# Design review: an antibody Fv against a Flavobacteriaceae DUF4375 protein

The starting design is an antibody Fv directed at a DUF4375 domain-containing protein from Flavobacteriaceae. Every structure here, and every verdict on whether a change strengthens, weakens or maintains binding, is computed rather than measured.

Target sequence: MENLISKALKKEQNAIIEITKFPDGGAAGYYDLGYILTQIIYRIGENDFYKILKEIPKSERNGFEELIAVGLEYGDNDYNGEMDNKRIETEFPKLFEILNK

Starting design: VH: QVQLKESGPGLVAPSQSLSITCTVSGFSLTSYGVNWIRQPPGKGLEWLGMILASGITIYNSALKSRLSITKDNSKSQVFLKMNSLQTDDTARYYCARGGPTRKARNGFAYWGQGTLVTVSA VL: DIQMTQTTSSLSASLGDRVTISCRASHDVSKSLNWYQQKPDGTLKLLIYYGNNLYSGVPSRFSGSGSGTDYSLTISNLEQEDVATYFCQQSYSRTRTFGGGTKLEIK

This is the structural model for those sequences.
């Protein structure tokens, strides 16, 4: 998992796709995986993540919207110890648009 | 404080549909998701599905073709619908909420009393 | 889906005993595992969340341990009020699954 996160922070497309594929024996559960994905999006920025997502074939984009949504709802991206309870439509409107095309 | 209460039909004929309402208080459905769990008499617990605060639904894989979970945030109500009932759907049906912190939210910290549904001709 | 197995369906122990209830997952659940108590009247309570965290209001004689696929609930200094059925449940996957339960009785 650490190697995938490091590659995703360097904007490597295959690492981002692989993070969405719930790995066997991984270090993070599904909801924690959503949190990791939103951390990556906040760190590299929505615009750069959008560019990567546009180059991913539409058939490989399944599961991104749900993972981002659970990460924004259940994660702690501002490090205050509470659930973020945010929505993809307001936090990442460009990602929401492309994932719902 | 945090409370959940199920209200269901009691007795249902086979092949009919089940509708159960979970009424919540002490928290907002825009802040917490709600889970549905059932327990047949004398048997174990089976998770049926959940509706997240966002409205996303996730279902038990074996039952998803027969299940629908919806909610009305303004009425503080969550609805479970299950189609094509059989006698082995006889169970006590519970709604439950996760804990208040990130680590505890994936545990079912608050439970309703459950409502018995009997599927019989 | 992830199967959760509690091999021991029932168990008898004496007051004051230390008992251990086992739970095995079909896949690594990375401590995303919870324990519940169901009293004979049907009342359910969360005891342990995320592998080893004691939930608020739960007596300290309860503890959780384990990692990967193998988890345990330990009750030290067993009391009469601990007569109940105990369930493990994983929250690692997208879906949730429970173990079959272990019924604890005092002999």
């Amino acid at each position: 998992m650490e190697n995938l996160i490091s590659k995703a922070l360097k904007k490597e497309q295959n690492a981002i796709i692989e993070i969405t594929k719930f790995p066997d024996g991984g270090a993070a559960g599904y909801y924690d995986l959503g949190y990791i994905l939103t951390q990556i999006i906040y760190r590299i920025g929505e615009n750069d993540f959008y560019k990567i997502l546009k180059e991913i074939p539409k058939s490989e984009r399944n599961g991104f919207e749900e993972l981002i949504a659970v990460g924004l709802e259940y994660g702690d991206n501002d490090y205050n110890g509470e659930m973020d309870n945010k929505r993809i439509e307001t936090e990442f409107p460009k990602l929401f648009e492309i994932l719902n095309k | 404080q945090v409370q959940l209460k199920e209200s269901g039909p009691g007795l249902v004929a086979p092949s009919q549909s089940l509708s159960i309402t979970c009424t919540v208080s002490g928290f907002s459905l825009t802040s917490y998701g709600v889970n549905w769990i059932r327990q047949p008499p004398g048997k174990g617990l089976e998770w049926l599905g959940m509706i997240l605060a966002s409205g996303i639904t996730i279902y038990n894989s074996a039952l998803k073709s027969r299940l629908s979970i919806t909610k009305d945030n303004s009425k503080s109500q969550v609805f479970l619908k299950m189609n094509s009932l059989q006698t082995d759907d006889t169970a006590r049906y519970y709604c439950a909420r996760g804990g208040p912190t990130r680590k505890a939210r994936n545990g079912f910290a608050y439970w309703g009393q459950g409502t018995l549904v009997t599927v019989s001709a | 889906d992830i199967q959760m197995t509690q091999t021991t369906s029932s168990l008898s122990a004496s007051l004051g005993d230390r008992v251990t209830i086992s739970c095995r997952a079909s896949h690594d659940v990375s401590k995303s595992l919870n324990w519940y108590q169901q009293k004979p009247d049907g009342t359910l309570k969360l005891l342990i969340y995320y592998g080893n965290n004691l939930y608020s209001g739960v007596p300290s004689r309860f503890s959780g341990s384990g990692s990967g696929t193998d988890y345990s609930l330990t009750i030290s200094n067993l009391e009469q009020e601990d007569v109940a059925t105990y369930f493990c449940q994983q929250s690692y996957s997208r879906t949730r699954t429970f173990g079959g339960g272990t019924k604890l009785e005092i002999k």

Numbering is sequential along each chain and follows no antibody scheme.

Heavy-chain CDR-H2 lies against a target helix, with Leu52 on target Val70, Glu73 and Tyr74. Heavy-chain Ala53 and Ser54 hydrogen-bond to that glutamate. In heavy-chain CDR-H3, Arg102 and Arg105 rest around target Tyr74. Light-chain Tyr92 follows the target backbone from Gly26 to Tyr30, while light-chain Arg94 forms a salt bridge with target Glu66.

## 1. Heavy-chain 53 and 105, light-chain 50 and 94

With heavy-chain p.Ala53Asn + p.Arg105Met and light-chain p.Tyr50Lys + p.Arg94Val, predicted affinity falls sharply. The variant cannot be placed reliably on the target. Valine could not keep the salt bridge from light-chain Arg94 to target Glu66, but any of the four substitutions may contribute.

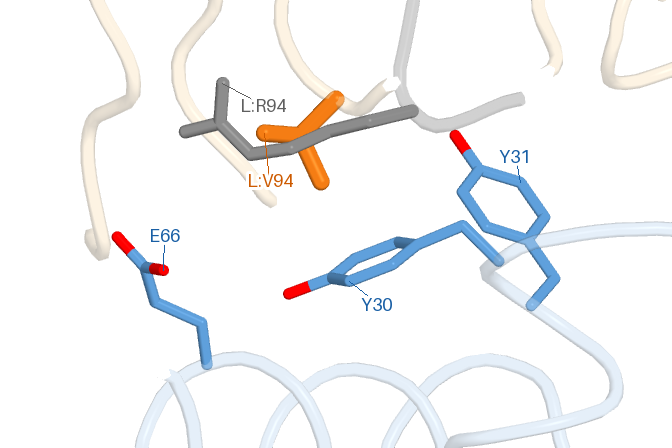
Light-chain p.Arg94Val is shown with the old side chain gray, the new one orange, and target Tyr30, Tyr31 and Glu66 blue. The close-ups each come from a single predicted structure, whose polar contacts are dashed; the discussion ignores those that don't recur across predictions.

## 2. Heavy-chain 31, 54 and 105, light-chain 30

Heavy-chain p.Ser31Thr + p.Ser54Pro + p.Arg105Ile with light-chain p.Ser30Thr brings a large fall in predicted affinity. The binding geometry is uncertain. Proline lacks both the hydroxyl and the backbone NH of heavy-chain Ser54, so lost hydrogen bonding to target Glu73 is one plausible cause.

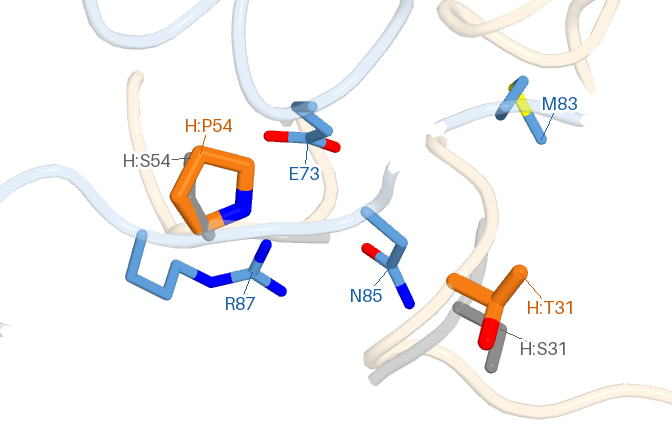
Heavy-chain p.Ser54Pro + p.Ser31Thr are laid onto the earlier pose beside target Glu73, Met83, Asn85 and Arg87.

## 3. Heavy-chain 31, 100, 102 and 106

For heavy-chain p.Ser31Asp + p.Pro100Arg + p.Arg102Ile + p.Asn106Leu, predicted affinity rises, making this the best design so far.

Heavy-chain positions that only grazed the target now engage it. Asp31 hydrogen-bonds to target Asn85, Arg100 pairs with target Glu82, and Leu106 lies against target Tyr31 and Tyr74. Where heavy-chain Arg102 met target Tyr74 and Gly75, isoleucine contacts target Asp76, Gly81, Glu82 and Met83. Heavy-chain Arg105 also gains a salt bridge to target Asp32. Nonpolar side chains probably suit the aromatic rings and methionine here, though the credit cannot be divided.

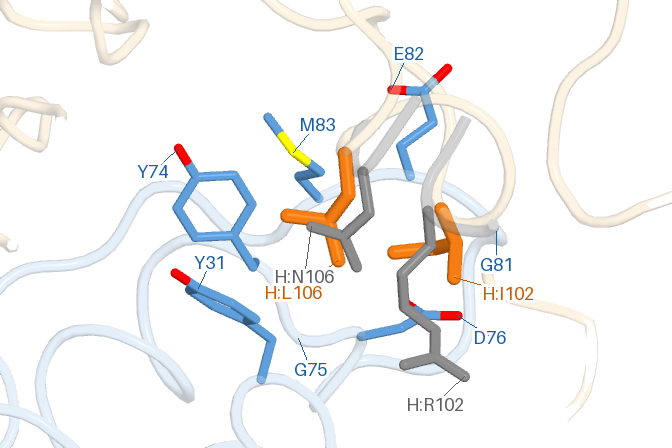
Heavy-chain p.Arg102Ile + p.Asn106Leu appear with target Tyr31, Tyr74, Asp76, Gly81, Glu82 and Met83.

## 4. Heavy-chain 31 and 106

After heavy-chain p.Asp31Ser + p.Leu106Ile, predicted affinity falls steeply. The serine still hydrogen-bonds to target Asn85, but the isoleucine loses leucine's packing against target Tyr31 and Tyr74. Other contacts to target Tyr31 disappear too. Branching next to the backbone may fit poorly at heavy-chain 106, making it the likelier cause.

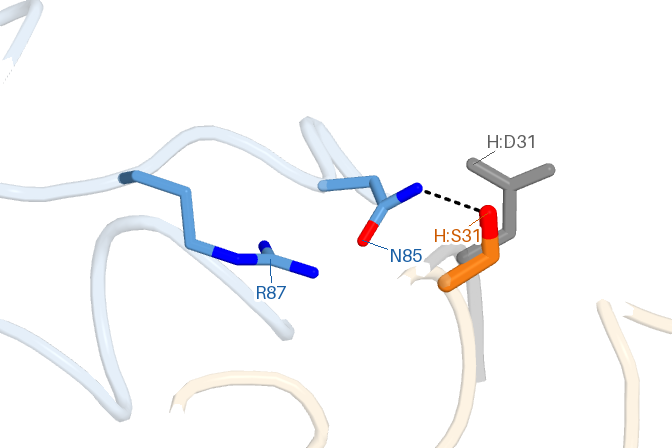
Heavy-chain p.Asp31Ser is shown beside target Asn85 and Arg87.

## 5. Heavy-chain 102, light-chain 96

Pairing heavy-chain p.Ile102Phe with light-chain p.Arg96Asn makes predicted affinity fall a long way. The isoleucine lay against the target loop around Met83, and the arginine against target Tyr31. A rigid ring may be too bulky for that loop, but there is no trustworthy structure to check.

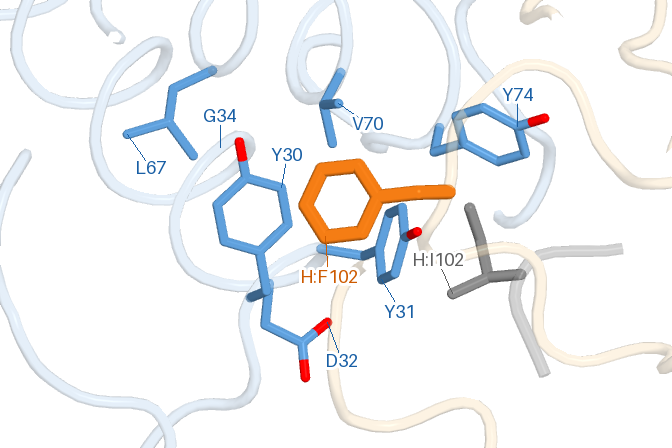
Heavy-chain p.Ile102Phe is overlaid on the earlier pose with target Tyr30, Tyr31, Asp32, Val70 and Tyr74.

## 6. Light-chain 91

Light-chain p.Ser91Phe leaves predicted affinity about level and is not kept. Either side chain only brushes target Tyr31. Light-chain Tyr50 gains a hydrogen bond to target Asp32, perhaps offsetting the contacts that heavy-chain Ile56 and Arg100 lose with target Glu66 and Glu82, respectively.

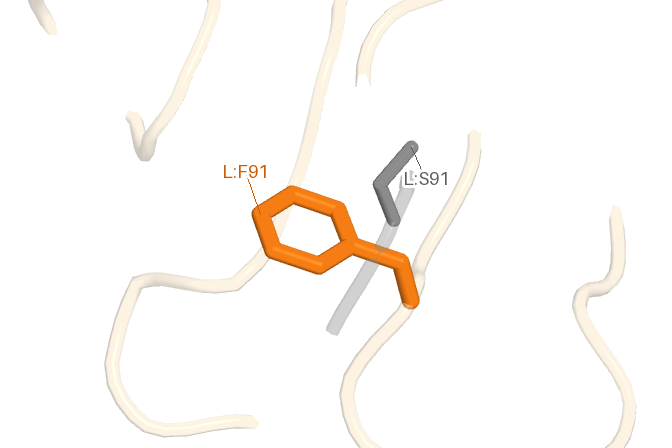
Light-chain p.Ser91Phe is shown with no target residue near enough to draw.

## 7. Heavy-chain 31, 53 and 102, light-chain 92

With heavy-chain p.Asp31Ser + p.Ala53Ser + p.Ile102Pro and light-chain p.Tyr92Arg, predicted affinity falls. Heavy-chain Ser31 still bonds to target Asn85, heavy-chain Ser53 adds bonds to target Glu73 and Arg87, and light-chain Arg92 preserves most of tyrosine's contacts.

Heavy-chain Pro102, however, holds only Met83 of the target loop. Heavy-chain Ser54 loses its bonds to target Glu73, and heavy-chain Arg105 its salt bridge to target Asp32. These losses seem to outweigh the gains.

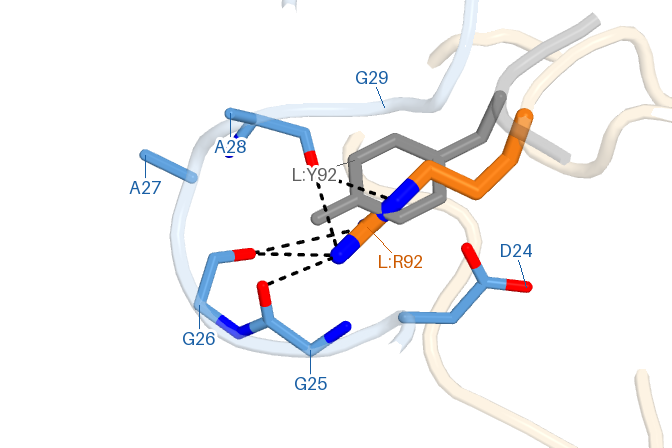
Light-chain p.Tyr92Arg sits beside the target stretch from Asp24 to Gly29.

## 8. Heavy-chain 56 and 102

Heavy-chain p.Ile56Thr + p.Ile102Arg produces a fall in predicted affinity. The threonine stays against target Glu66, but the arginine merely skims the loop that isoleucine held. The heavy-chain Arg105 bridge to target Asp32 breaks again, as does a heavy-chain Ser54 bond to target Glu73. This suggests that heavy-chain Ile102 helps position other contacts.

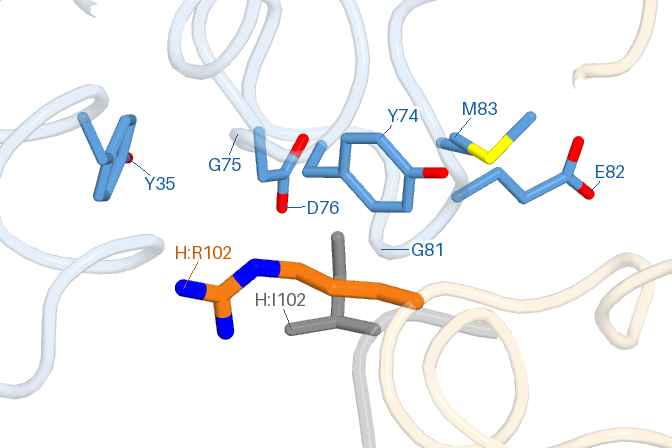
Heavy-chain p.Ile102Arg is drawn among target Tyr35, Tyr74, Asp76, Gly81 and Met83.

## 9. Heavy-chain 52

Heavy-chain p.Leu52Thr alone makes predicted affinity fall sharply. Leucine spanned target Val70, Glu73 and Tyr74, and the variant finds no dependable placement. Threonine is probably too short and polar to cover this largely hydrophobic patch.

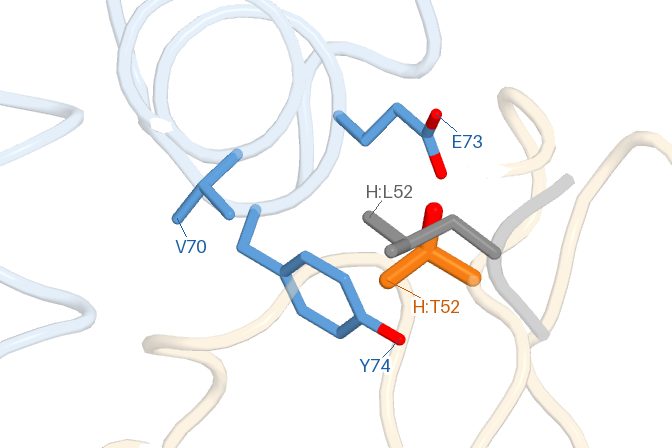
Heavy-chain p.Leu52Thr is superimposed on the earlier pose near target Val70, Glu73 and Tyr74.

## 10. Heavy-chain 105

With heavy-chain p.Arg105Lys, predicted affinity falls by a wide margin. Arginine bridged to target Asp32, bonded to the target Tyr74 backbone and lay against target Tyr74 and Met83. Lysine makes no lasting contact. Since the charge is unchanged, the site appears to need the flat, hydrogen-bonding guanidinium group.

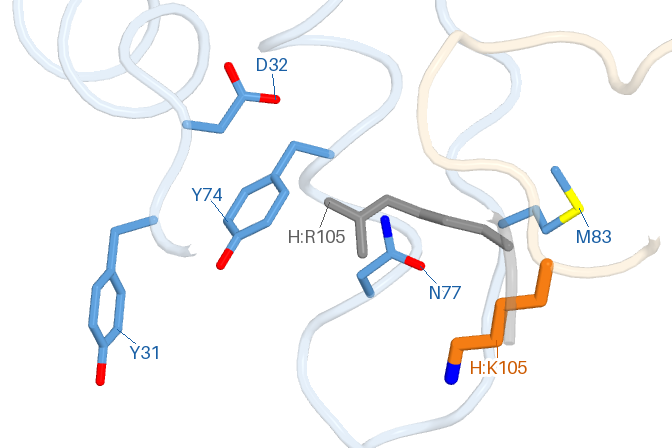
Heavy-chain p.Arg105Lys appears with target Tyr31, Asp32, Tyr74, Asn77 and Met83.

## 11. Heavy-chain 52, light-chain 94

Heavy-chain p.Leu52Tyr + light-chain p.Arg94Lys gives a steep fall in predicted affinity. No convincing complex emerges. Tyrosine may crowd the helix that leucine fitted, or lysine may fail to reproduce arginine's hold on target Tyr30 and Glu66. The variant cannot separate these possibilities.

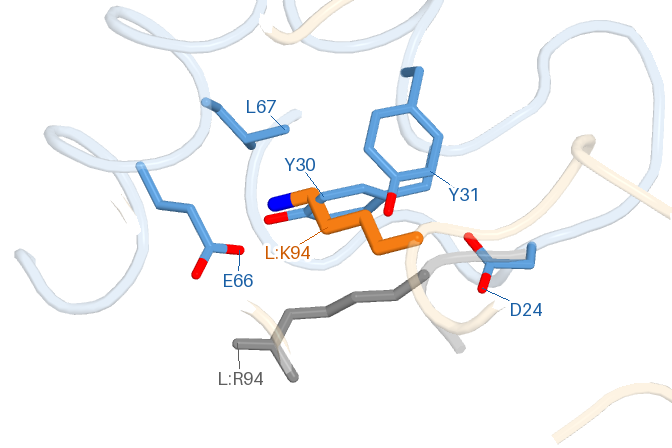
Light-chain p.Arg94Lys is laid onto the earlier pose near target Tyr30, Tyr31 and Glu66.

## 12. Light-chain 30 and 96

After light-chain p.Ser30Thr + p.Arg96Leu, predicted affinity rises, and both substitutions join the best design so far. Light-chain 30 makes no persistent contact in either form, and the leucine touches target Tyr31 less than arginine did. Heavy-chain Met50 now settles against that tyrosine. Removing a charged neighbour may favor this packing, but the contacts explain the gain only partly.

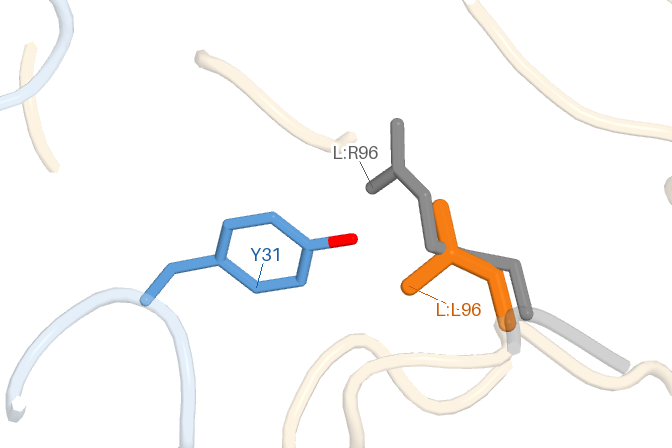
Light-chain p.Arg96Leu is shown next to target Tyr31.

## 13. Heavy-chain 54 and 58

Heavy-chain p.Ser54Phe + p.Ile58His leads to a large fall in predicted affinity, with the complex left unresolved. Phenylalanine cannot replace serine's side-chain hydrogen bond to target Glu73. Histidine may also pack less well than isoleucine against target Tyr31 and Glu66.

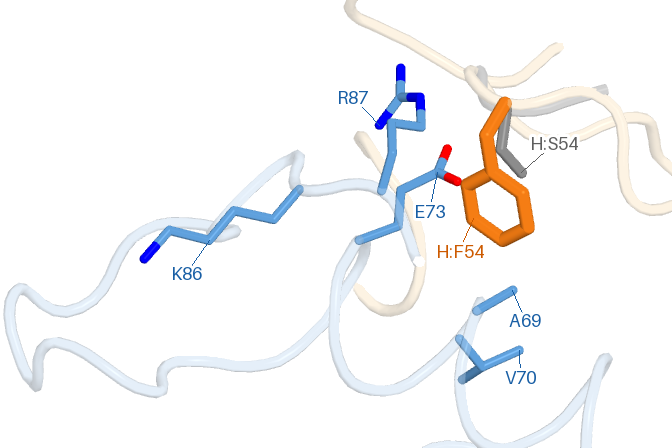
Heavy-chain p.Ser54Phe is overlaid on the earlier pose beside target Ala69, Val70, Glu73 and Arg87.

## 14. Heavy-chain 53, light-chain 96

With heavy-chain p.Ala53Thr + light-chain p.Leu96Ile, predicted affinity holds roughly steady, and neither is carried forward. Threonine keeps alanine's backbone bond to target Glu73 and adds bonds to target Glu73, Asn85 and Arg87. Light-chain 96 remains peripheral. The new bonds may only repay the cost of displacing water.

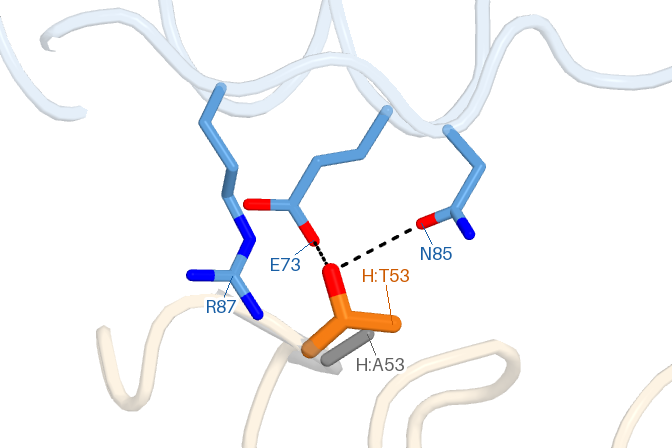
Heavy-chain p.Ala53Thr is drawn with target Glu73, Asn85 and Arg87.

## 15. Heavy-chain 99

Heavy-chain p.Gly99Val makes predicted affinity rise and enters the best design so far. Valine, like glycine, scarcely reaches target Met83. Neighbouring heavy-chain Arg100, though, gives up target Glu82 and gains a hydrogen bond to the target Met83 backbone, while heavy-chain Met50 and Arg105 gain packing against target Tyr74 and Tyr31, respectively. The benefit is probably indirect, with valine restricting the shape of CDR-H3.

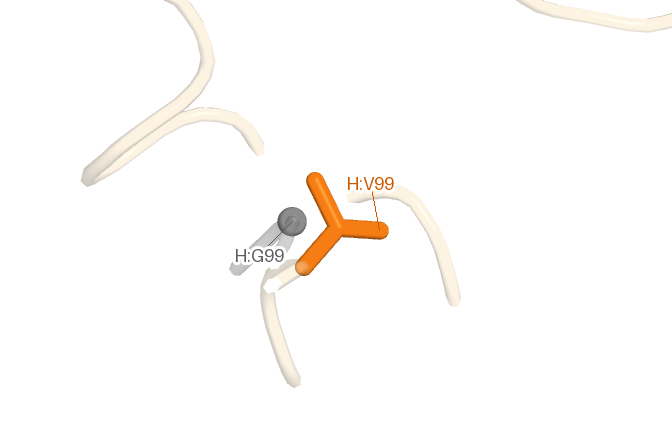
Heavy-chain p.Gly99Val is shown without target residues, none being close enough to draw.

## 16. Heavy-chain 31, 52 and 100, light-chain 94

For heavy-chain p.Asp31Ser + p.Leu52Ile + p.Arg100Tyr with light-chain p.Arg94Asn, predicted affinity falls heavily. Heavy-chain Ser31 still bonds to target Asn85, but heavy-chain Ile52 misses target Val70, and heavy-chain Tyr100 lacks arginine's side-chain bonds to the target backbone. Light-chain Asn94 keeps target Tyr30 while losing target Tyr31 and Glu66. Several losses probably add up.

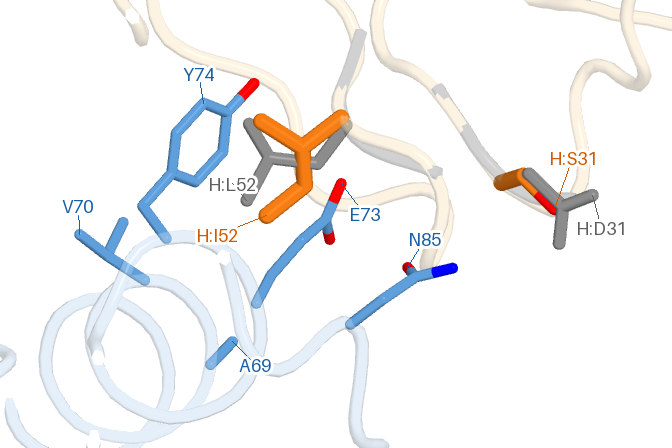
Heavy-chain p.Leu52Ile + p.Asp31Ser appear with target Val70, Glu73, Tyr74 and Asn85.

## The resulting design

The best design overall is variant 15, with predicted affinity far above the start and a confidently modelled interface. It carries heavy-chain p.Ser31Asp + p.Gly99Val + p.Pro100Arg + p.Arg102Ile + p.Asn106Leu and light-chain p.Ser30Thr + p.Arg96Leu.

Final design: VH: QVQLKESGPGLVAPSQSLSITCTVSGFSLTDYGVNWIRQPPGKGLEWLGMILASGITIYNSALKSRLSITKDNSKSQVFLKMNSLQTDDTARYYCARGVRTIKARLGFAYWGQGTLVTVSA VL: DIQMTQTTSSLSASLGDRVTISCRASHDVTKSLNWYQQKPDGTLKLLIYYGNNLYSGVPSRFSGSGSGTDYSLTISNLEQEDVATYFCQQSYSRTLTFGGGTKLEIK

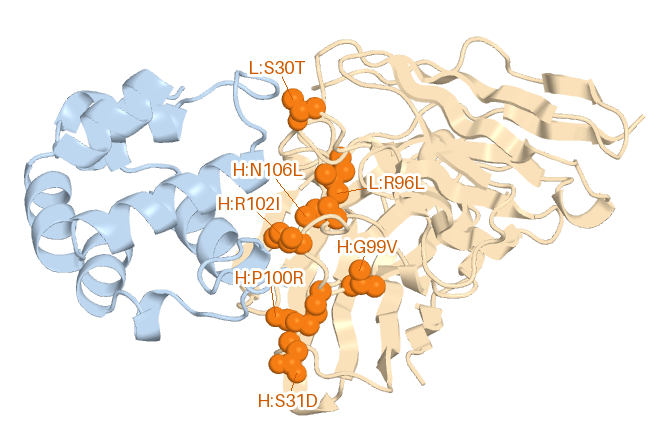
The final complex shows the target in pale blue and the binder in pale orange, with side chains changed from the start as orange spheres.

## What this target wants

The predictions most clearly favor three heavy-chain residues, each tested alone: Leu52 on the patch around target Val70 and Tyr74, Arg105 reaching target Asp32, and Val99 over glycine in CDR-H3.

Combined substitutions point to aliphatic heavy-chain Ile102 against the target Met83 loop, and heavy-chain Leu106 against target Tyr31 and Tyr74. Around these, the predictions favor polar heavy-chain contacts: small Ser54 at target Glu73, Asp31 at target Asn85, and Arg100 along the target backbone. The favored light chain keeps Arg94 at target Glu66 and Tyr92 along the target's glycine-rich loop, with leucine or isoleucine at position 96.

They argue against threonine at heavy-chain 52 and lysine at heavy-chain 105. Less directly, they disfavor proline or a bulky ring at heavy-chain 54 and 102, isoleucine at heavy-chain 52 and 106, and replacing light-chain Arg94. On this surface, a side chain of similar chemistry is no safe stand-in for one of the same shape.